# Editing an antibody Fv against a bacterial Fis-like protein

## The target and its site

The target was a putative Fis-like DNA-binding protein from bacteria, possibly a single domain of it.

Target sequence: MVNGKKHTSTRKTSARHRDSVVQLRNKPLRDLTGDALRSYFRDLNGHRPNALYDLVLGEVEPPLFEAVLDYTGGNQSRAAEILGLNRATLRKKLKQYELLG

The site combined helices and loops, with the acidic Glu59, Glu66, Asp70 and Glu98 set among hydrophobic residues such as Tyr40, Leu55, Leu69 and Leu99.

Starting antibody Fv: VH: DVQLQESGPSLVKPSQTLSLTCSVTGDSSPYAARSWIRKFPGNRLEYMGFVGPLGSTDYNPSLKSRISITRDTSKNQYYLDLNSVTTEDTATYYCANWLGSYWGQGTLVTVSA VL: DIVLTQSPATLSVTPGNSVSLSCRASQSVGNTLHWYQQKSHESPRLLIKYASNLESGIPSRFSGSGSGTDFTLSINSVETEDFGMYFCQQRRSSPYTFGGGTKLEIK

In silico complex, binder last:
């Protein structure tokens, strides 16, 4: 959930988690992204990175889109509005991630 | 269309490693996540894990010490390794995309002495 | 782990009649609940995503409802091709568990 709740660090039960730029295991999302990239570079096993920008987006955009689609009950037009994307762009990205169905 | 197909041995001995390959063809995306799911005798389905386009993984905690899911993007292949198998690991193994809109045909693996 | 309890375990129906299948979650999964059909010797087939969103290519006699903990898959006017197993899956929290299934069979 992109959250409508406030962001004091005080722990509360909530209709929403955390949240809502979520800190996982006390790490900001930006740090988790860096961790994933360090792991990726470590595991290249001699191969050159290719299309890294799109690979990184492929880790981040699908869970973002699914969270918004959960919020909208699958309504893509409303999801696009919330995301600040035009509907055609969202649909293209969903197809790219095999989330369009 | 995207086509997925599992391959590997149909019979594995207890204590060995079960290794399966998911081959992906058709209009597939290198940016999609792939999942492994298994169906036990008696029609129980179990989510095993997935791997994302950067190689990040999520594993069912019940399998965490034994499971490894990896990918080779140049071959468009995804691999399941399950260590130290027992007869309880006898199941039909499926690969699928994350949404669950594409599934392989499944491969039956029997673990038997 | 979030436990999904499907009921009934077996549902016998005469073609033409309508049925409802239940999936109850042990804690809230929001709308992140999907339904699959699996016929004998086939792979699972996604029917409904996000509790109520019908997957492309699935006949309109299938519908889903519910949110949170209580979910229903409805089939209006069951056809002979609909017999088989039906599973729900939650994707809110890992591990992404499945229900135990409902077998829909001819009466």
């Amino acid at each position: 959930m992109v959250n409508g709740k406030k962001h004091t660090s005080t722990r509360k039960t909530s209709a929403r988690h955390r949240d809502s730029v979520v800190q996982l295991r006390n790490k900001p999302l930006r740090d988790l992204t860096g961790d994933a990239l360090r792991s990726y570079f470590r595991d290249l096993n001699g191969h050159r990175p290719n299309a890294l920008y799109d690979l990184v987006l492929g880790e981040v955009e699908p869970p973002l889109f699914e969270a918004v689609l959960d919020y909208t009950g699958g309504n893509q037009s409303r999801a696009a509005e919330i995301l600040g994307l035009n509907r055609a762009t969202l649909r293209k990205k969903l197809k790219q991630y095999e989330l369009l169905g | 269309d995207v086509q997925l197909q599992e391959s590997g041995p149909s019979l594995v001995k207890p204590s060995q490693t079960l290794s399966l390959t998911c081959s992906v063809t058709g209009d597939s995306s290198p940016y999609a996540a792939r999942s492994w799911i298994r169906k036990f005798p008696g029609n129980r389905l179990e989510y095993m894990g997935f791997v994302g386009p950067l190689g990040s993984t999520d594993y069912n905690p019940s399998l965490k010490s034994r499971i490894s899911i990896t990918r080779d993007t140049s071959k468009n292949q995804y691999y399941l390794d399950l260590n130290s198998v027992t007869t309880e690991d006898t199941a039909t193994y499926y690969c699928a995309n994350w949404l669950g809109s594409y599934w392989g045909q499944g491969t039956l693996v029997t673990v038997s002495a | 782990d979030i436990v999904l309890t499907q009921s009934p375990a077996t549902l016998s129906v005469t073609p033409g009649n309508s049925v409802s299948l239940s999936c109850r979650a042990s804690q809230s999964v929001g709308n992140t609940l999907h339904w699959y059909q699996q016929k004998s010797h086939e792979s699972p087939r996604l029917l409904i995503k996000y509790a109520s969103n019908l997957e492309s290519g699935i006949p309109s006699r299938f519908s889903g409802s519910g949110s949170g903990t209580d979910f229903t898959l409805s089939i209006n006017s069951v056809e002979t091709e609909d017999f088989g197993m039906y599973f729900c899956q939650q994707r809110r929290s890992s591990p992404y568990t499945f229900g135990g299934g409902t077998k829909l069979e001819i009466k």

Heavy- and light-chain residues carry the prefixes H: and L: and are numbered sequentially along each chain; unprefixed residues belong to the target. All structures and binding outcomes were computed, not measured. Each mutant was made from the best design so far, and only improvements were carried forward.

## H:Gln27 and L:His31

Relative to the starting design, glutamine in place of H:Asp27 and histidine in place of L:Asn31 made the Fv a better predicted binder. Position H:27 made no steady contact either way. In CDR-L1, histidine preserved the asparagine's hydrogen bonding to Asp70 and added packing against Asp70 and Gly73, although L:Lys49 lost its bond to the Leu100 backbone. The ring was the likelier source of the gain, and both edits were kept.

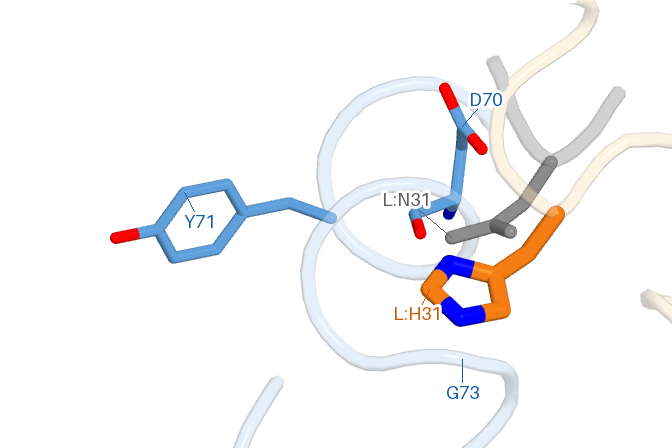
Histidine (orange) in place of L:Asn31 (gray), beside target residues Asp70, Tyr71 and Gly73 (blue). Throughout, dashed lines are the polar contacts of just the one model drawn; the text goes by what most predictions agree on, which may be fewer bonds.

## H:Thr31, H:Phe59 and L:Lys55

With threonine in place of H:Tyr31, phenylalanine in place of H:Tyr59 and lysine in place of L:Glu55, predicted affinity stayed about where it was. The smaller threonine retained Asp54 and Tyr97 but no longer reached Leu55 or Gln96. Position H:59 had no steady partner, and L:55 still lay against Gly101. New contacts, from H:Pro53 to Leu55 and L:Lys49 to Gly101, may have offset the loss.

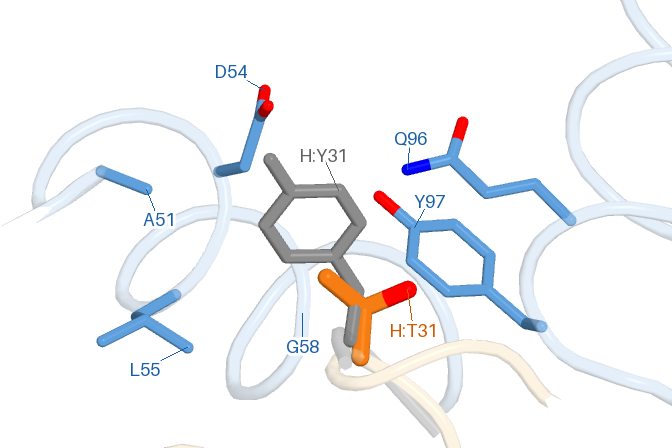
Threonine in place of H:Tyr31, near Asp54, Leu55, Gln96 and Tyr97.

## H:Tyr32

Against the best design so far, the mutant with tyrosine in place of H:Ala32 lost on predicted affinity. Alanine had rested against Tyr97 and Glu98. Tyrosine added packing and a backbone-directed hydrogen bond at Gln96, but H:Ser29 lost its bonds to Gln96 and Glu98, and L:Asn53 its bond to Gly74. The bulky ring seemed to displace interactions worth more than its own.

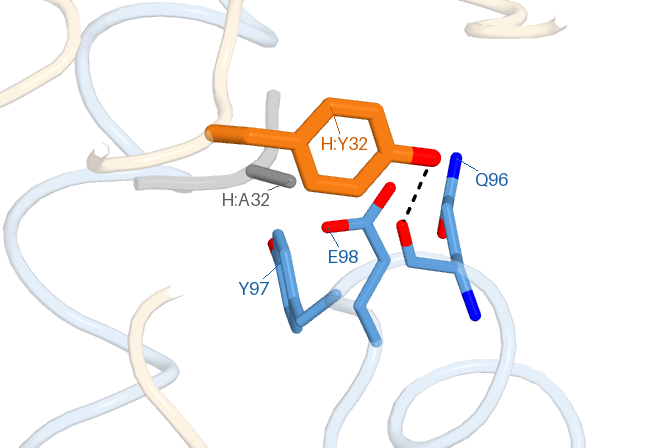
Tyrosine in place of H:Ala32, with Gln96, Tyr97 and Glu98.

## L:Lys50

With lysine in place of L:Tyr50, the Fv was expected to bind far less tightly. This CDR-L2 tyrosine had covered Leu69, Asp70 and Gly74, and the mutant could not be placed reliably on the target. Despite the nearby acids, a flexible, positively charged chain was apparently no substitute for a broad ring.

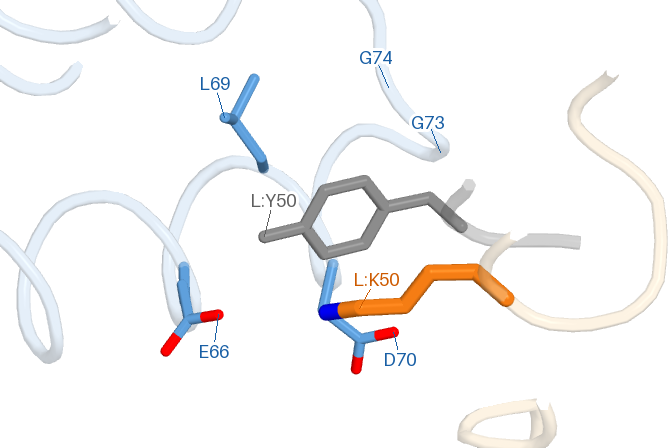
Lysine in place of L:Tyr50, near Glu66, Leu69, Asp70 and Gly74.

## H:Leu52, H:Gln97 and L:Leu50

Leucine in place of H:Gly52, glutamine in place of H:Asn97 and leucine in place of L:Tyr50 made the Fv a far poorer predicted binder. No dependable complex emerged. The glycine had grazed Glu59, and the asparagine had hydrogen-bonded to the Glu98 backbone. Losing the tyrosine ring may have sufficed, but added bulk at either heavy-chain position could also have contributed.

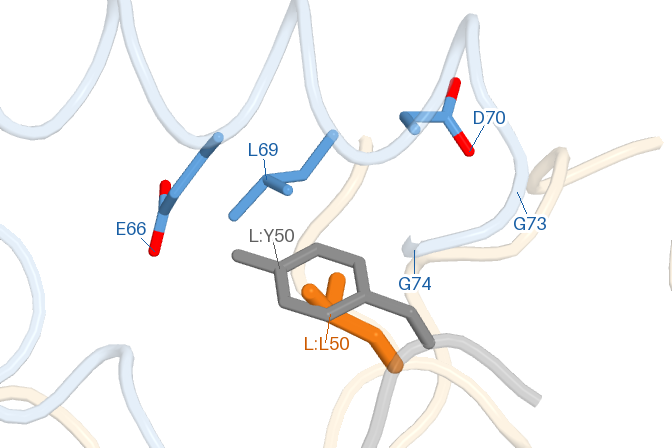
Leucine in place of L:Tyr50, near Leu69, Asp70, Gly73 and Gly74.

## H:Arg29

With arginine in place of H:Ser29, predicted affinity fell. This CDR-H1 serine had bonded to the Gln96 backbone and, through its own backbone, to Glu98. Arginine lay against both but bonded instead to the Lys95 backbone, and formed no salt bridge with Glu98. The serine's short-reach hydrogen bonding appeared to suit this spot better.

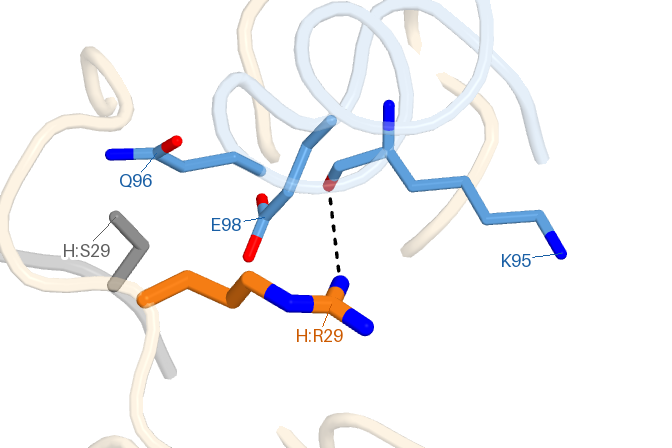
Arginine in place of H:Ser29, with Lys95, Gln96 and Glu98.

## L:Ser31

The mutant with serine in place of L:His31 lost to the best design so far on predicted affinity. Only the bond from its own backbone to Asp70 survived; the bond to the Asp70 backbone and the packing on Asp70 and Gly73 disappeared. This single edit showed that the histidine mattered in the model, probably because it was long enough both to bond and to pack.

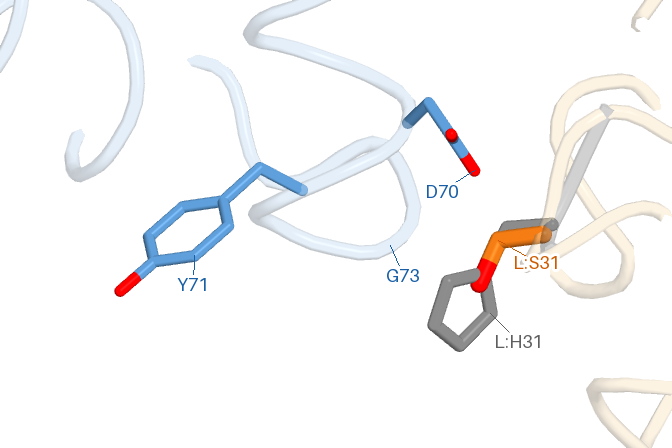
Serine in place of L:His31, beside Asp70, Tyr71 and Gly73.

## H:Asp97 and H:Tyr99

With aspartate in place of H:Asn97 and tyrosine in place of H:Leu99, the Fv was expected to bind much less tightly. The original CDR-H3 residues had bonded to the Glu98 backbone and packed against the target's Leu99, respectively; the mutant's position was uncertain. Aspartate lacks the amide's hydrogen-bond donor and might repel Glu98, while tyrosine might be too large.

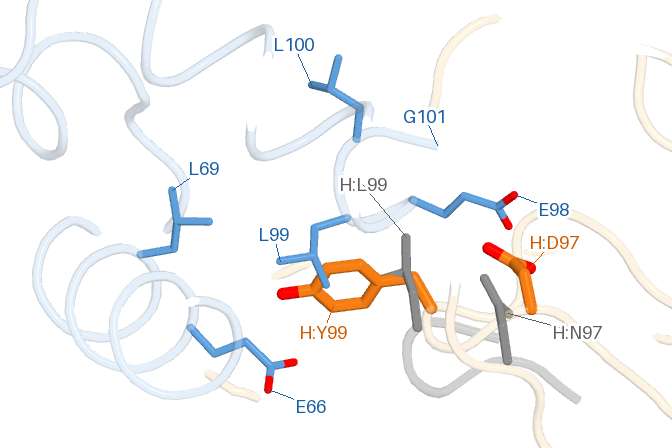
Aspartate in place of H:Asn97 and tyrosine in place of H:Leu99, near the target's Glu66, Glu98 and Leu99.

## H:Ile54 and L:Arg29

Isoleucine in place of H:Leu54 and arginine in place of L:Val29 left the Fv a roughly equivalent predicted binder. In CDR-H2, isoleucine lost Val56 but kept the packing on Tyr40, Leu55 and Glu59 and the backbone bond to Glu59. Arginine, like valine, only brushed Asp70, while L:Arg91 gained a salt bridge with Glu66. The hydrophobic patch seemed to tolerate a similarly sized aliphatic residue.

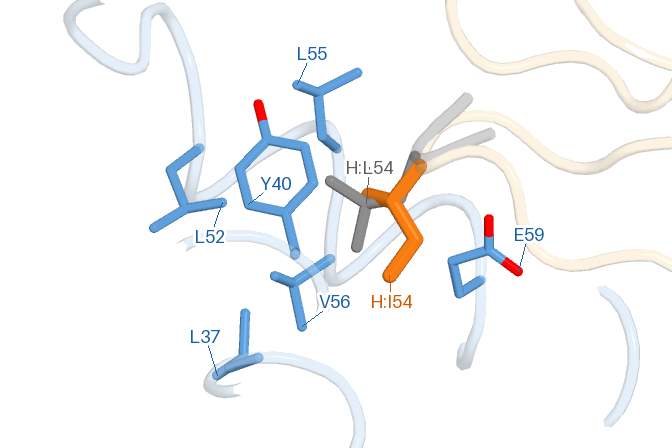
Isoleucine in place of H:Leu54, among Tyr40, Leu55, Val56 and Glu59.

## H:Tyr58 and L:Lys31

With tyrosine in place of H:Asp58 and lysine in place of L:His31, predicted affinity fell. Neither residue at H:58 engaged the target steadily. Lysine retained Gly73 and the bond from its own backbone to Asp70, but lost histidine's other Asp70 contacts and formed no salt bridge. L:Tyr50 also lost Gly74. As with serine, the weaker hold on Asp70 was a plausible cause.

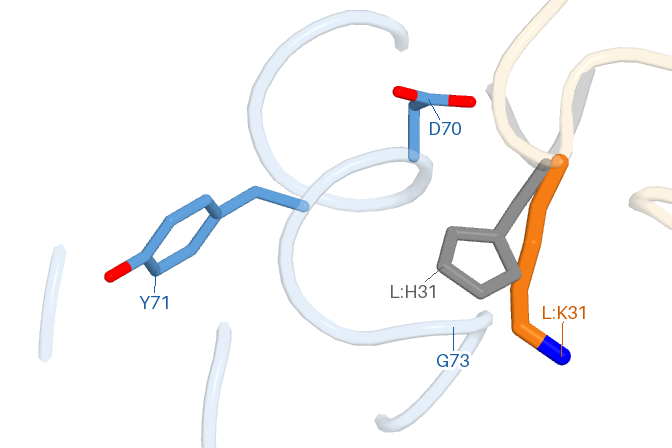
Lysine in place of L:His31, beside Asp70, Tyr71 and Gly73.

## H:Ile34 and H:Met99

Against the best design so far, the mutant with isoleucine in place of H:Arg34 and methionine in place of H:Leu99 lost heavily on predicted affinity. It had no credible binding arrangement. Isoleucine could not reproduce the arginine's salt bridge with Glu98, which seemed a more drastic change than offering methionine to the target's Leu99, but the edits were not separated.

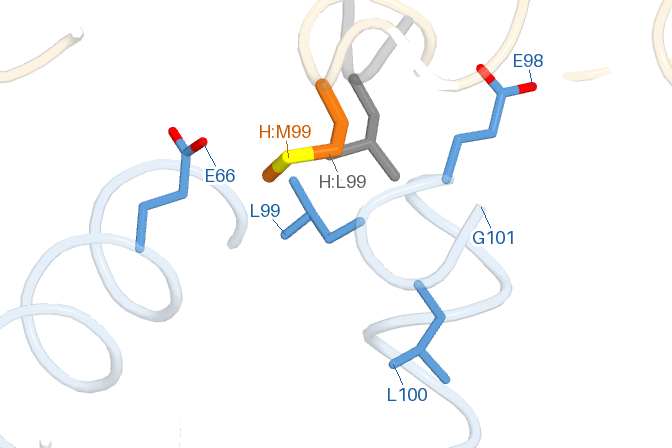
Methionine in place of H:Leu99, near the target's Glu98, Leu99 and Leu100.

## H:Gly29, H:Phe52 and L:Arg52

With glycine in place of H:Ser29, phenylalanine in place of H:Gly52 and arginine in place of L:Ser52, the Fv was expected to bind less tightly. Glycine lost the serine's bonds to Gln96 and Glu98, as arginine had. Phenylalanine packed against Glu59 while H:Pro53 lost that contact, and L:52 remained at the fringe of Gly73. The missing hydrogen bonds offered one explanation.

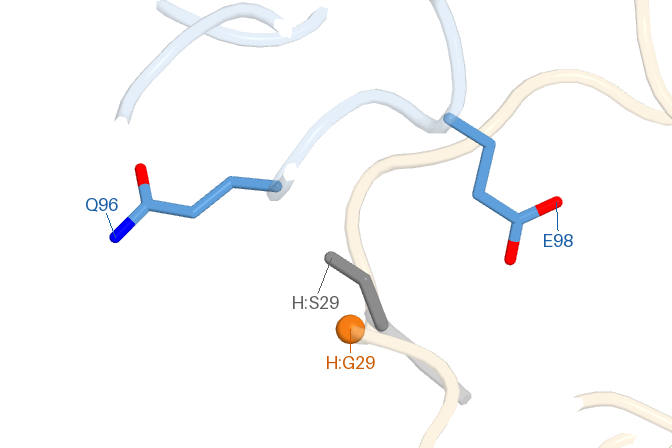
Glycine in place of H:Ser29, with Gln96 and Glu98.

## H:Phe56

Relative to the best design so far, phenylalanine in place of H:Ser56 made the Fv a better predicted binder. The serine's hydrogen bond to Glu59 gave way to packing against Gly4, Ala36 and Glu59, and the Fv shifted on the target. Burying more surface under a ring apparently outweighed the polar bond, though the shift may have contributed. The edit was carried forward.

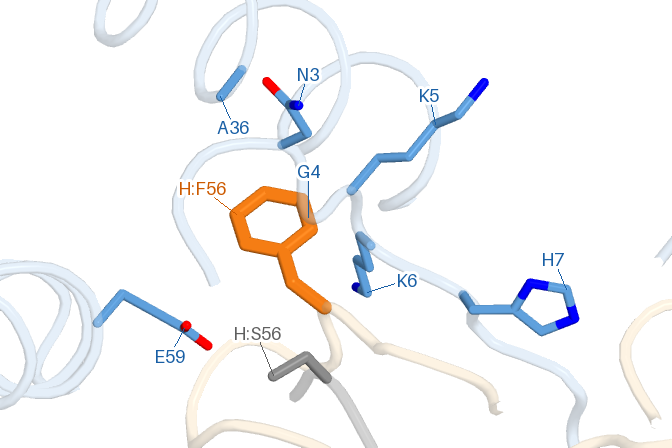
Phenylalanine in place of H:Ser56, near Gly4, Ala36 and Glu59.

## L:Leu94

With leucine in place of L:Ser94, predicted affinity was essentially unchanged. Neither side chain at this CDR-L3 position made steady contact, so the added hydrophobic surface had no evident partner. The Fv moved and H:Trp98 reached the target's Leu99, without a net benefit.

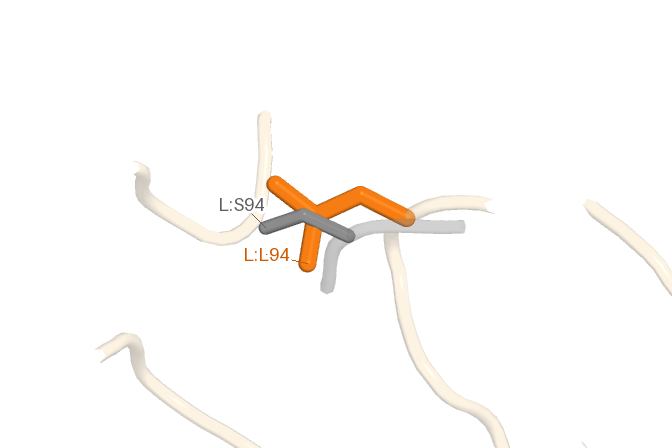
Leucine in place of L:Ser94, with no target residue close enough to draw.

## H:Phe33, L:Ser32 and L:Val55

The mutant with phenylalanine in place of H:Ala33, serine in place of L:Thr32 and valine in place of L:Glu55 won on predicted affinity. Where alanine had made no steady contact, phenylalanine packed against Glu59 and Pro62. Serine kept a hydrogen bond to Asp70 but lost the one from its own backbone, and valine only skimmed Gly101. The Fv shifted, and L:Lys49 bonded to the Gly101 backbone. Filling unused space with the ring was a plausible but unisolated cause, and all three edits were kept.

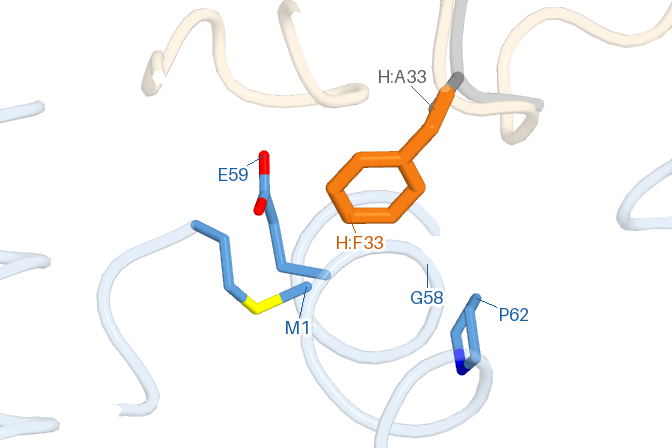
Phenylalanine in place of H:Ala33, near Gly58, Glu59 and Pro62.

## H:Tyr54, L:Pro50 and L:Ser53

With tyrosine in place of H:Leu54, proline in place of L:Tyr50 and serine in place of L:Asn53, the Fv was expected to bind far less tightly. Its placement could not be trusted. Proline removed the ring spanning Leu69, Asp70, Gly73 and Gly74, and tyrosine may have crowded the patch around Tyr40, Leu55 and Val56. The asparagine had been only marginally involved with Gly74.

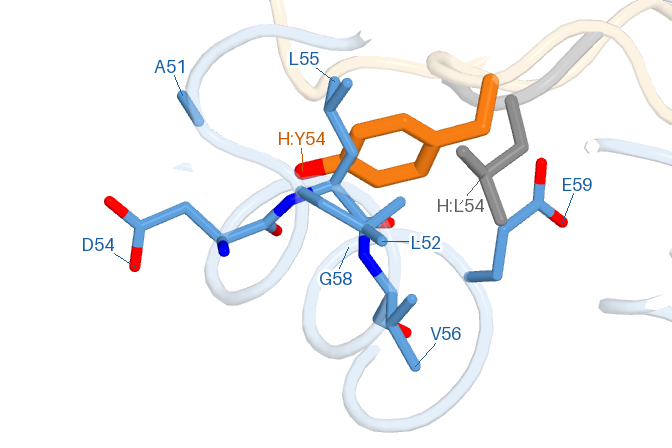
Tyrosine in place of H:Leu54, laid onto the earlier design's pose near Leu55, Val56 and Glu59.

## H:Met34, H:Glu97 and L:Ala56

Methionine in place of H:Arg34, glutamate in place of H:Asn97 and alanine in place of L:Ser56 made the Fv a much poorer predicted binder. The salt bridge to Glu98 vanished, and glutamate put a negative charge beside Glu98 where asparagine had bonded to its backbone. H:Ser29 and H:Ala32 also lost their Glu98 contacts, while L:56 stayed peripheral to Gly101. Turning attraction into repulsion probably explained the drop.

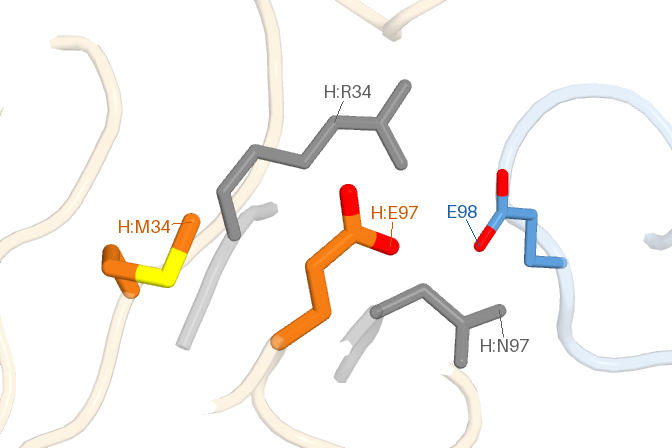
Methionine in place of H:Arg34 and glutamate in place of H:Asn97, beside Glu98.

## The best design

The best design carried H:Gln27, H:Phe33, H:Phe56, L:His31, L:Ser32 and L:Val55. It was predicted to bind far better than the starting Fv, through a confidently modelled interface.

Final sequence: VH: DVQLQESGPSLVKPSQTLSLTCSVTGQSSPYAFRSWIRKFPGNRLEYMGFVGPLGFTDYNPSLKSRISITRDTSKNQYYLDLNSVTTEDTATYYCANWLGSYWGQGTLVTVSA VL: DIVLTQSPATLSVTPGNSVSLSCRASQSVGHSLHWYQQKSHESPRLLIKYASNLVSGIPSRFSGSGSGTDFTLSINSVETEDFGMYFCQQRRSSPYTFGGGTKLEIK

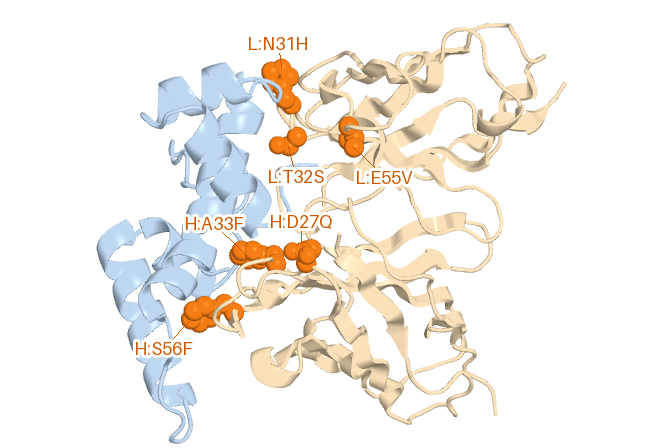
The whole final complex, with the target pale blue, the binder pale orange and side chains differing from the start as orange spheres.

## What the target wanted from a binder

Around Glu98, the predictions favored a positive charge at H:34, a neutral amide at H:97, a small hydroxyl at H:29 and little bulk at H:32, with H:Leu99 against the target's Leu99. Around Asp70, they favored tyrosine at L:50 and histidine at L:31, supported by a hydroxyl at L:32 and a salt bridge from L:Arg92. H:Trp98 held Glu66, H:Tyr31 covered Asp54, Leu55 and Tyr97, and a branched aliphatic residue suited H:54. Aromatic rings were favored at H:56, finally resting on Ala36, and probably at H:33, against Glu59 and Pro62.

The predictions argued against replacing L:Tyr50 and, from combined edits only, against removing H:Arg34 or placing an acid at H:97. Acidic neighbors did not by themselves justify a positive charge: arginine at H:29 and lysine at L:50 each weakened predicted binding. New contacts tended to help when they added to the existing hold on Glu98 and Asp70 without displacing it.